Biochemist: How does an antibody grip a surface where oily side chains lie among charges and backbone groups that need polar partners? The target is a nucleotidyltransferase domain-containing protein from Prevotella, and the binder is an antibody Fv, numbered sequentially along each chain.

Target: MEARLYGSEARGDARPDSDIDLLILVDQPTVTGKDEDAIFAPLYQLELQSGVIINPLIIPKSQWGANVSPFYINVENEGVVL

Starting design: VH: QVQLKQSDAELVKPGASVKISCKASGYDFIYYPIHWVKQKPEQGLDWIGYITLLIDEIKYNEKFKDKVTLTADKSSSTASMHLNSLTSEDSAVYFCKRGNLFRLYWGQGTTLTVSS VL: DILMTQSHKFMSTSVGDRVSITCKASQDIDKVLAWYQQKPGRSPKVLIYSASLRYTGVPDRFTGSGSGTDFTLTISNVQSEDLTDYFCQQYDDLPHTFGVGTKLELK

Here is the predicted structure of the unmutated complex.
Amino acid sequence: MEARLYGSEARGDARPDSDIDLLILVDQPTVTGKDEDAIFAPLYQLELQSGVIINPLIIPKSQWGANVSPFYINVENEGVVL
Amino acid sequence: QVQLKQSDAELVKPGASVKISCKASGYDFIYYPIHWVKQKPEQGLDWIGYITLLIDEIKYNEKFKDKVTLTADKSSSTASMHLNSLTSEDSAVYFCKRGNLFRLYWGQGTTLTVSS
Amino acid sequence: DILMTQSHKFMSTSVGDRVSITCKASQDIDKVLAWYQQKPGRSPKVLIYSASLRYTGVPDRFTGSGSGTDFTLTISNVQSEDLTDYFCQQYDDLPHTFGVGTKLELK
């Protein structure tokens, strides 16, 4: 499993109250409800503690880059692996 | 603040088609799937399917794949559900909702009444 | 399709009581279950996800338990605003499926 920061936080132009945009690449060929729960529960707790909104996007690694899209290009160019 | 605004209630005749819309605001529309749910009184809820623009993905419950077509428009931040060949069984409240349970928001519902 | 069964359509209770609403899945769904509250004319509101994790802003009197096929939503110290509909949803597999609901009524 790999996480990447993207959007304004990755570019370094985020305002103090900006959302945190996370791309989460999972090893399984499909994303199950169990995969989502395992990822989201700790992020939910972090949101409660920090007051910063976190926007996770979960994609199987096998689908990442399968079709080159503007989003894919932007994340590959400016994303920060965590 | 995140908001999903659905189109107004519809009264339509059997055999017609209808479009129910769901306009998103307060977030970047393309990053989260929009799910659709049908609620009939006394029969509970049925999951219809979802559409996400980020990866150009549409999935349907097989129960609805011949009844429903899902579309979405990035420029207007609007997801739409097209129902064809309407019968009284299609009379229900239809909800859109955003994405996964971590960031779950529901539209207010659109009541569809199919009556002759 | 995974069938979600709520055996009681109606349950009677009083303000201040403790009530438990049950939900059974037709196959093992681990803990991949949510509980919703729905007031008349309103959209559903999520209370519990992952069988036992309370959604943000949900009061402590709502607790979820169970795994596998048998799940319970417990409401302690029932308030008048809690006298409404509750249903479960599995999100382990597509299509997502819902219980038909349990209406919590006064007395």
């Amino acid at each position: 499993m790999e996480a990447r920061l993207y959007g304004s936080e990755a570019r370094g132009d985020a305002r103090p109250d900006s959302d945190i945009d996370l791309l989460i690449l999972v090893d399984q060929p499909t994303v199950t409800g169990k995969d989502e729960d395992a990822i989201f529960a700790p992020l939910y707790q972090l949101e409660l503690q920090s007051g910063v909104i976190i926007n996770p996007l979960i994609i199987p690694k096998s689908q990442w880059g399968a079709n080159v899209s503007p989003f894919y290009i932007n994340v590959e160019n400016e994303g920060v692996v965590l | 603040q995140v908001q999903l605004k659905q189109s107004d209630a519809e009264l339509v005749k059997p055999g017609a088609s209808v479009k129910i819309s769901c306009k998103a605001s307060g977030y970047d529309f393309i990053y989260y799937p929009i799910h659709w749910v049908k609620q009939k009184p006394e029969q509970g809820l049925d999951w219809i399917g979802y559409i996400t623009l980020l990866i150009d993905e549409i999935k349907y419950n097989e129960k609805f794949k011949d009844k429903v077509t899902l579309t979405a428009d990035k420029s207007s931040s609007t997801a739409s559900m097209h129902l064809n060949s309407l019968t009284s069984e299609d009379s229900a409240v239809y909800f859109c909702k955003r994405g996964n349970l971590f960031r779950l928001y529901w539209g207010q519902g659109t009541t569809l009444t199919v009556s002759s | 399709d995974i069938l979600m069964t709520q055996s009681h359509k109606f349950m009677s209770t009083s303000v201040g009581d403790r009530v438990s609403i049950t939900c059974k899945a037709s196959q093992d769904i681990d803990k991949v279950l949510a509980w919703y509250q729905q007031k008349p004319g309103r959209s559903p509101k999520v209370l519990i996800y992952s069988a036992s994790l309370r959604y943000t802003g949900v009061p402590d009197r709502f607790t979820g338990s169970g795994s596998g096929t048998d799940f319970t939503l417990t409401i302690s110290n029932v308030q008048s605003e809690d006298l409404t509909d509750y249903f479960c949803q599995q999100y382990d597999d597509l299509p997502h499926t819902f219980g038909v609901g349990t209406k919590l009524e006064l007395k």

Structural biologist: The complexes we are discussing are modeled, and every binding outcome is a prediction drawn from them, not a measurement. At the start, the heavy chain covers hydrophobic target residues, including F40, L57, I59 and F71, and pairs with E47. The light chain meets the helix carrying the target's K34 and D37.

Biochemist: The first round is light-chain R54->M. What does the arginine do, and what happens without it?

Structural biologist: Its backbone hydrogen-bonds to target Y44. With the swap, predicted affinity is about the same. Methionine makes the same bond, which needs no particular side chain. The starting design stays.

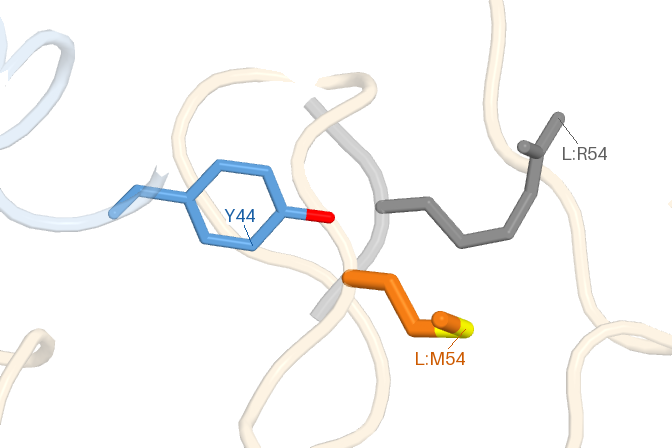
Light-chain R54->M beside target Y44, with the old side chain gray, the new one orange and target residues blue. The close-ups each come from a single predicted structure, whose polar contacts are dashed; the discussion ignores those that don't recur across predictions.

Biochemist: What about heavy-chain Y31->M?

Structural biologist: The tyrosine rests against target F71. Predicted affinity hardly moves, so the swap is dropped. Methionine also lies against F71, suggesting that either hydrophobic group serves. Elsewhere, heavy-chain D56 gains a hydrogen bond to target N67, and target Y44 switches partners from light-chain R54 to T56.

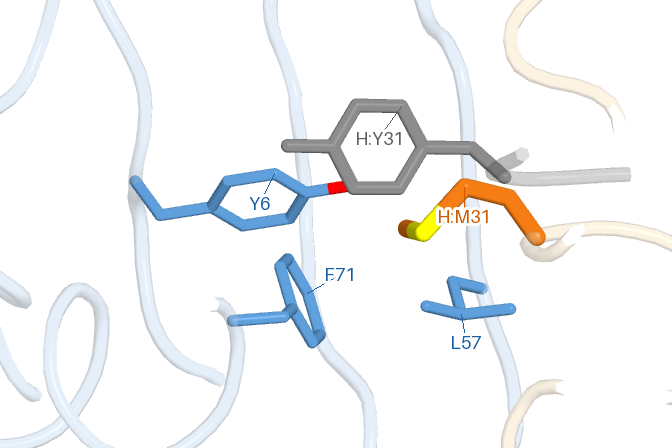
Heavy-chain Y31->M with target Y6, L57 and F71.

Biochemist: And light-chain D30->S?

Structural biologist: The aspartate forms a salt bridge with target K34. The swap is expected to leave affinity much as it is, and is not kept. Serine only grazes K34, while heavy-chain D28 gains contact with target F71, and heavy-chain Y31 with target I59 and W64. These may compensate, or the bridge may be worth little.

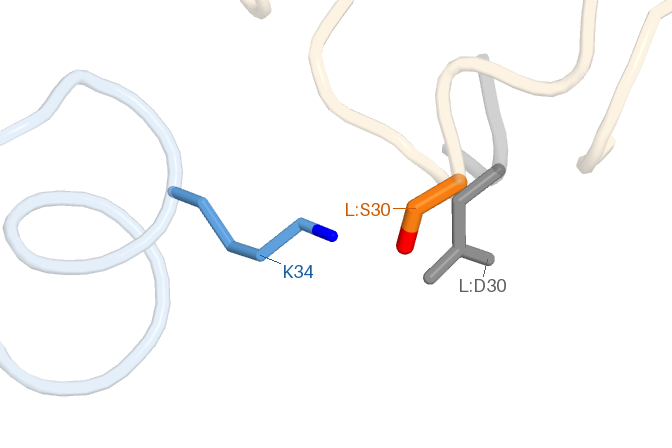
Light-chain D30->S near target K34, with the old binder laid onto the new pose.

Biochemist: What does heavy-chain I55->Y do?

Structural biologist: The isoleucine just brushes target I59 and Q63. Predicted affinity increases, making this the best design so far. Tyrosine settles against target P60 and Q63, probably because its longer, flat side chain reaches surface that isoleucine cannot. Heavy-chain R103 also gains hydrogen bonds to target N55 and the I54 backbone, which may contribute, and target Y44 again trades light-chain R54 for T56.

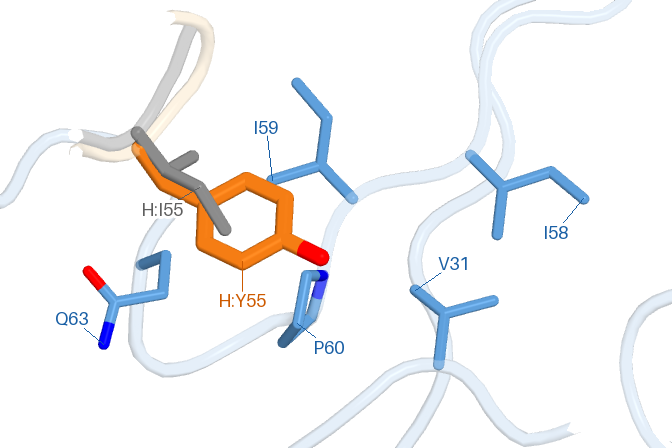
Heavy-chain I55->Y near target I59, P60 and Q63, with the old binder laid onto the new pose.

Biochemist: With that tyrosine carried forward, how does light-chain T56->M fare?

Structural biologist: The threonine hydrogen-bonds to target Y44. Predicted affinity is essentially unchanged. Methionine leans against Y44 instead, apparently exchanging a polar contact for a nonpolar one of similar value. Threonine stays.

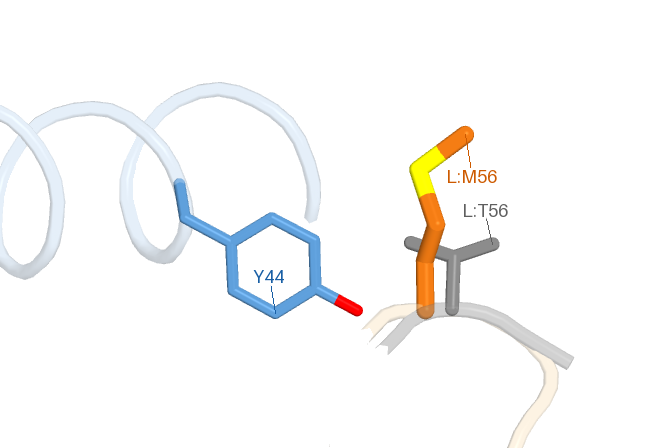
Light-chain T56->M beside target Y44.

Biochemist: What happens with heavy-chain E57->L?

Structural biologist: The glutamate makes only glancing contact with target T30. The swap is expected to reduce affinity, so it is discarded. Leucine finds no lasting partner, and heavy-chain L54 loses contact with target I59. Perhaps glutamate helps position this loop, though its own contact explains little.

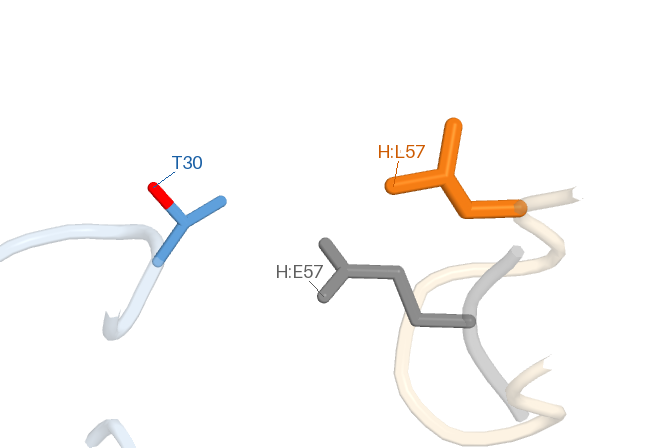
Heavy-chain E57->L near target T30.

Biochemist: And heavy-chain R103->P?

Structural biologist: The arginine has a salt bridge to target E47 and hydrogen bonds to N55 and the I54 backbone. Predicted affinity stays about level. Proline makes no stable target contact, and heavy-chain F102 loses target P56, so the contacts do not explain the result. Polar bonds can be worth little once the cost of shedding water is paid. Arginine is retained.

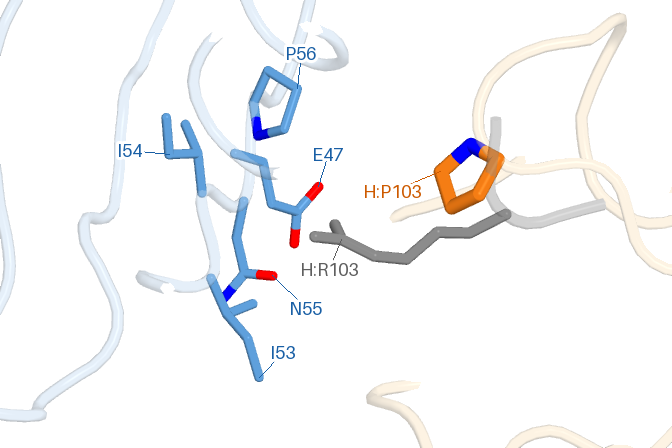
Heavy-chain R103->P with target E47, I54, N55 and P56.

Biochemist: How about heavy-chain E57->T?

Structural biologist: This is the glutamate that skims target T30. Predicted affinity decreases, and glutamate stays. Threonine has no persistent contact, the binder shifts, and light-chain T56 loses its hydrogen bond to target Y44. Since both a hydrophobic and a small polar replacement fare worse, glutamate's charge or length may matter indirectly.

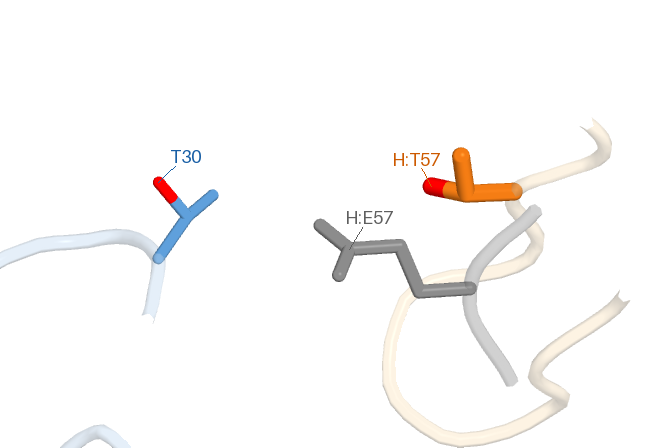
Heavy-chain E57->T near target T30.

Biochemist: What comes of light-chain Y91->K?

Structural biologist: The tyrosine lies against target G33 and D37 and hydrogen-bonds to D37. Little change in affinity is expected, and the swap is left behind. Lysine only brushes target G33 and K34, without pairing with D37. The binder shifts and loses several light-chain contacts, while heavy-chain Y31 gains target I59 and S69, and heavy-chain Y32 gains target L57. The gains may balance the losses.

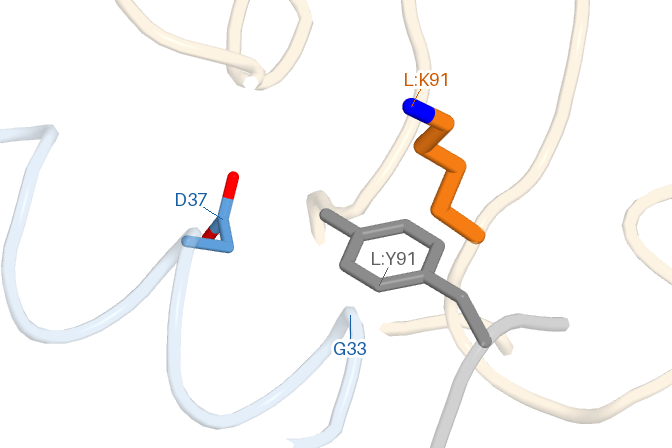
Light-chain Y91->K with target G33 and D37.

Biochemist: And heavy-chain F102->P?

Structural biologist: The phenylalanine nestles among target F40, Y44 and P56. Predicted affinity holds roughly steady. Proline still meets F40 and Y44, so a smaller nonpolar ring seems sufficient. The best design so far keeps phenylalanine.

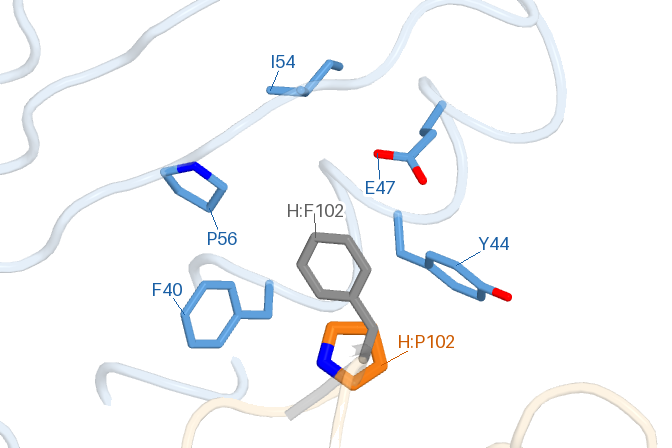
Heavy-chain F102->P with target F40, Y44 and P56.

Biochemist: Next door, what does heavy-chain L101->D do?

Structural biologist: The leucine lightly touches target D37 and F40. Predicted affinity is about the same, and leucine stays. Aspartate only grazes F40, so this position may be too peripheral for a charge to cost much. Heavy-chain F102 loses target Y44 and P56, and target K34 moves its salt bridge from light-chain D30 to D92.

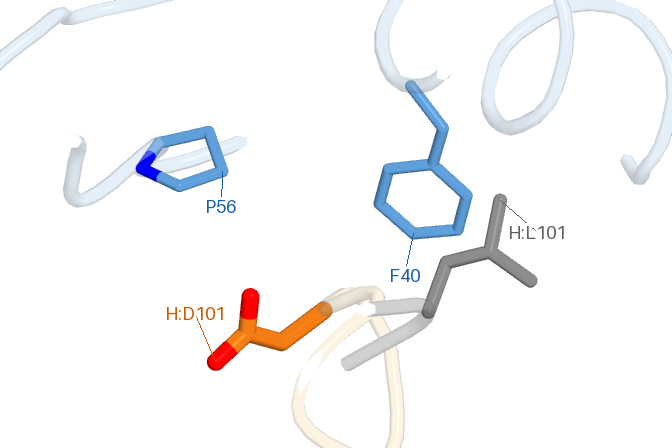
Heavy-chain L101->D near target F40 and P56, with the old binder laid onto the new pose.

Biochemist: What about heavy-chain Y55->W?

Structural biologist: The tyrosine sits against target P60 and Q63. This swap is expected to reduce affinity and is not adopted. Tryptophan touches the same residues, and the light chain even gains contacts with target A41 and Y44, so the cause is not evident. Tyrosine may simply fit best, with isoleucine too short and tryptophan too bulky.

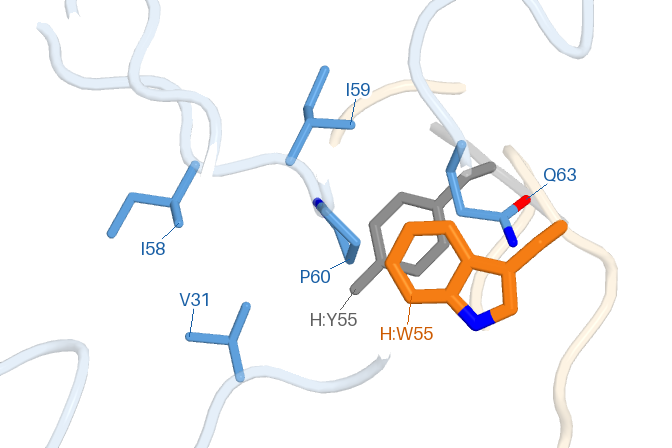
Heavy-chain Y55->W with target I59, P60 and Q63.

Biochemist: How does light-chain L53->Y turn out?

Structural biologist: The leucine now scarcely reaches target A41. Predicted affinity shows no real change. Tyrosine makes no consistent contact, so its ring apparently goes unused. Leucine remains.

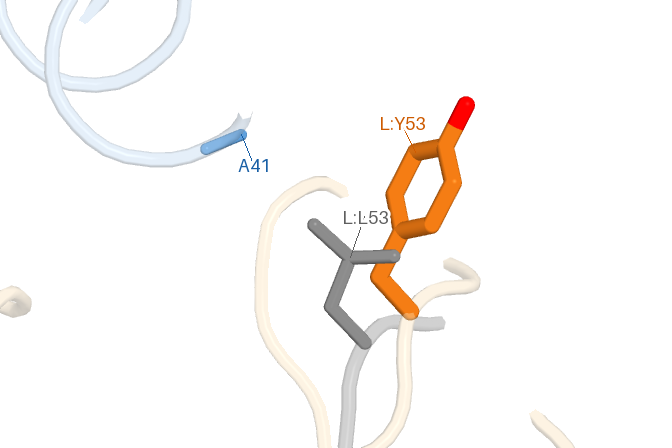
Light-chain L53->Y near target A41.

Biochemist: And light-chain H96->Y?

Structural biologist: The histidine has no stable contact with the target. Predicted affinity increases greatly, and this becomes the best design so far. Tyrosine hydrogen-bonds to the backbone of target G33. Glycine leaves its backbone accessible, and the tyrosine hydroxyl probably spans a gap that histidine cannot. Heavy-chain L54, D56 and K59 also gain contacts with target F71, N67 and T30, respectively, suggesting better seating overall. Light-chain D30 loses its bridge to target K34, and light-chain V32 leaves target G33.

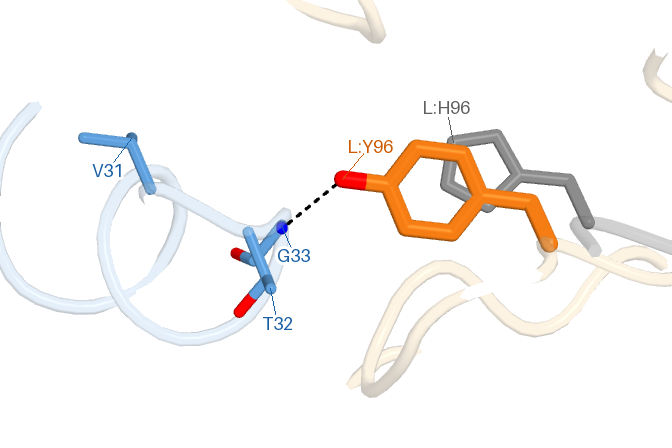
Light-chain H96->Y with target V31, T32 and G33.

Biochemist: From that design, what does light-chain Y96->L do?

Structural biologist: It replaces the tyrosine bonded to the target's G33 backbone. Predicted affinity decreases sharply, so tyrosine stays. Leucine finds no steady partner, and those same heavy-chain contacts disappear, although some packing appears at target G33, F40 and Y44. Taken with histidine, this suggests that the position needs both reach and a hydrogen-bonding tip.

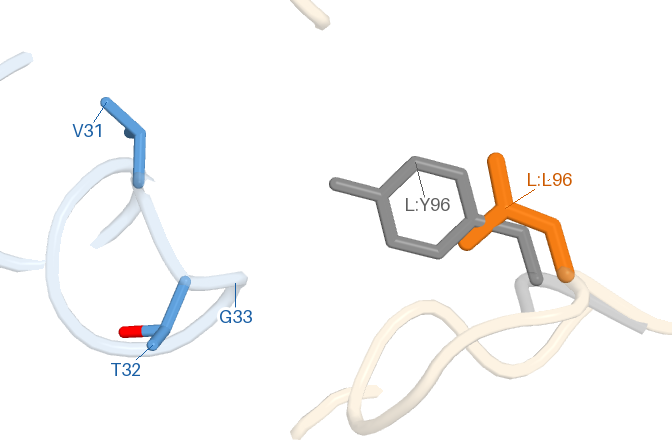
Light-chain Y96->L with target V31, T32 and G33.

Biochemist: What happens with light-chain D92->G?

Structural biologist: The aspartate's backbone hydrogen-bonds to target T32. The swap is expected to enhance affinity and is carried forward. Glycine keeps that bond and adds backbone-to-backbone bonds with target G33 and K34. Light-chain D93 gains a salt bridge to target K34, and light-chain V32 meets target D37, while light-chain Y91 loses target G33 and heavy-chain N100 loses its packing against target E36. Glycine's small size and flexibility probably let the loop fit closely against the start of the helix.

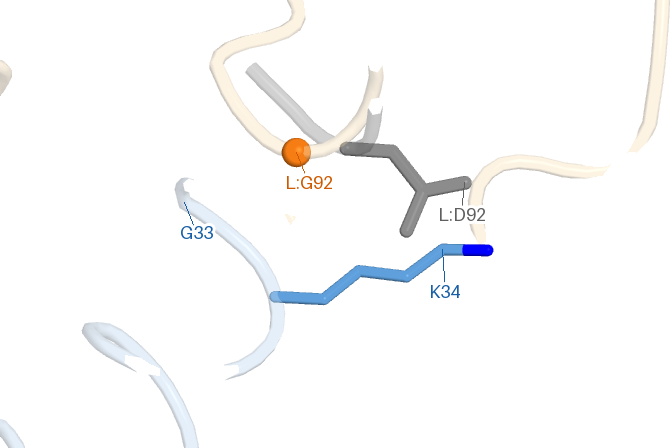
Light-chain D92->G with target G33 and K34.

Biochemist: And light-chain L53->T?

Structural biologist: In this design, the leucine just skims target Q45. Predicted affinity is little altered, and the swap is not kept. Threonine has no lasting contact. Light-chain Y49 loses its packing against target A41 and Y44, light-chain T56 loses a backbone bond to Y44, and light-chain Y91 regains one to target G33. With leucine, tyrosine and threonine all comparable, this side chain seems to matter little.

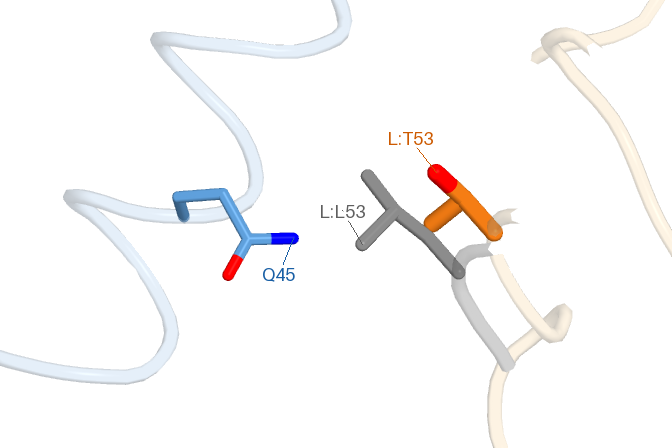
Light-chain L53->T near target Q45.

Biochemist: Which design is best overall?

Structural biologist: The one carrying heavy-chain I55->Y and light-chain D92->G/H96->Y. Its predicted affinity is far higher than the starting design's, and its interface is modeled with confidence.

Final design: VH: QVQLKQSDAELVKPGASVKISCKASGYDFIYYPIHWVKQKPEQGLDWIGYITLLYDEIKYNEKFKDKVTLTADKSSSTASMHLNSLTSEDSAVYFCKRGNLFRLYWGQGTTLTVSS VL: DILMTQSHKFMSTSVGDRVSITCKASQDIDKVLAWYQQKPGRSPKVLIYSASLRYTGVPDRFTGSGSGTDFTLTISNVQSEDLTDYFCQQYGDLPYTFGVGTKLELK

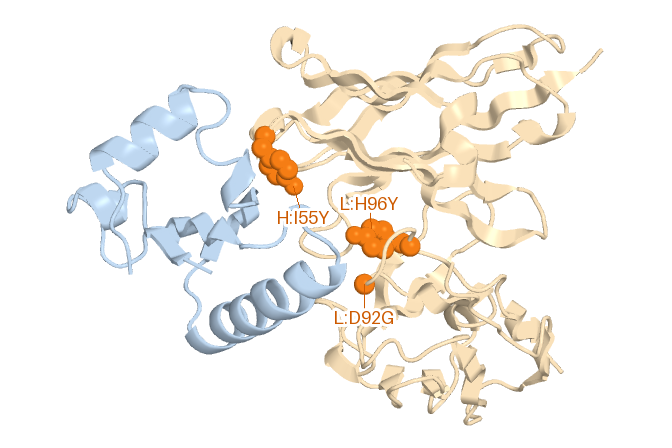
The whole final complex, with the target pale blue, the binder pale orange and side chains that differ from the start as orange spheres.

Biochemist: So what does this target want from a binder?

Structural biologist: Above all, the predictions favor hydrogen bonds to the target's T32 to K34 stretch, especially its backbone. That means tyrosine at light-chain 96 for reach and glycine at light-chain 92 for a close fit, with light-chain D93 pairing with target K34. They also favor tyrosine at heavy-chain 55, against target I59, P60 and Q63.

Around these, heavy-chain Y31 and L54 cover target L57 and F71, and heavy-chain F102 covers target F40. Other nonpolar side chains appear acceptable at heavy-chain 31 and 102. Light-chain K31, S50 and Y91 give target D37 polar partners, and heavy-chain R103 pairs with target E47, although the swaps at Y91 and R103 leave predicted affinity about level.

The predictions argue against leucine or histidine at light-chain 96, tryptophan or isoleucine at heavy-chain 55, and leucine or threonine in place of heavy-chain E57. They favor well-fitted rings and access to the target's backbone over preserving every salt bridge.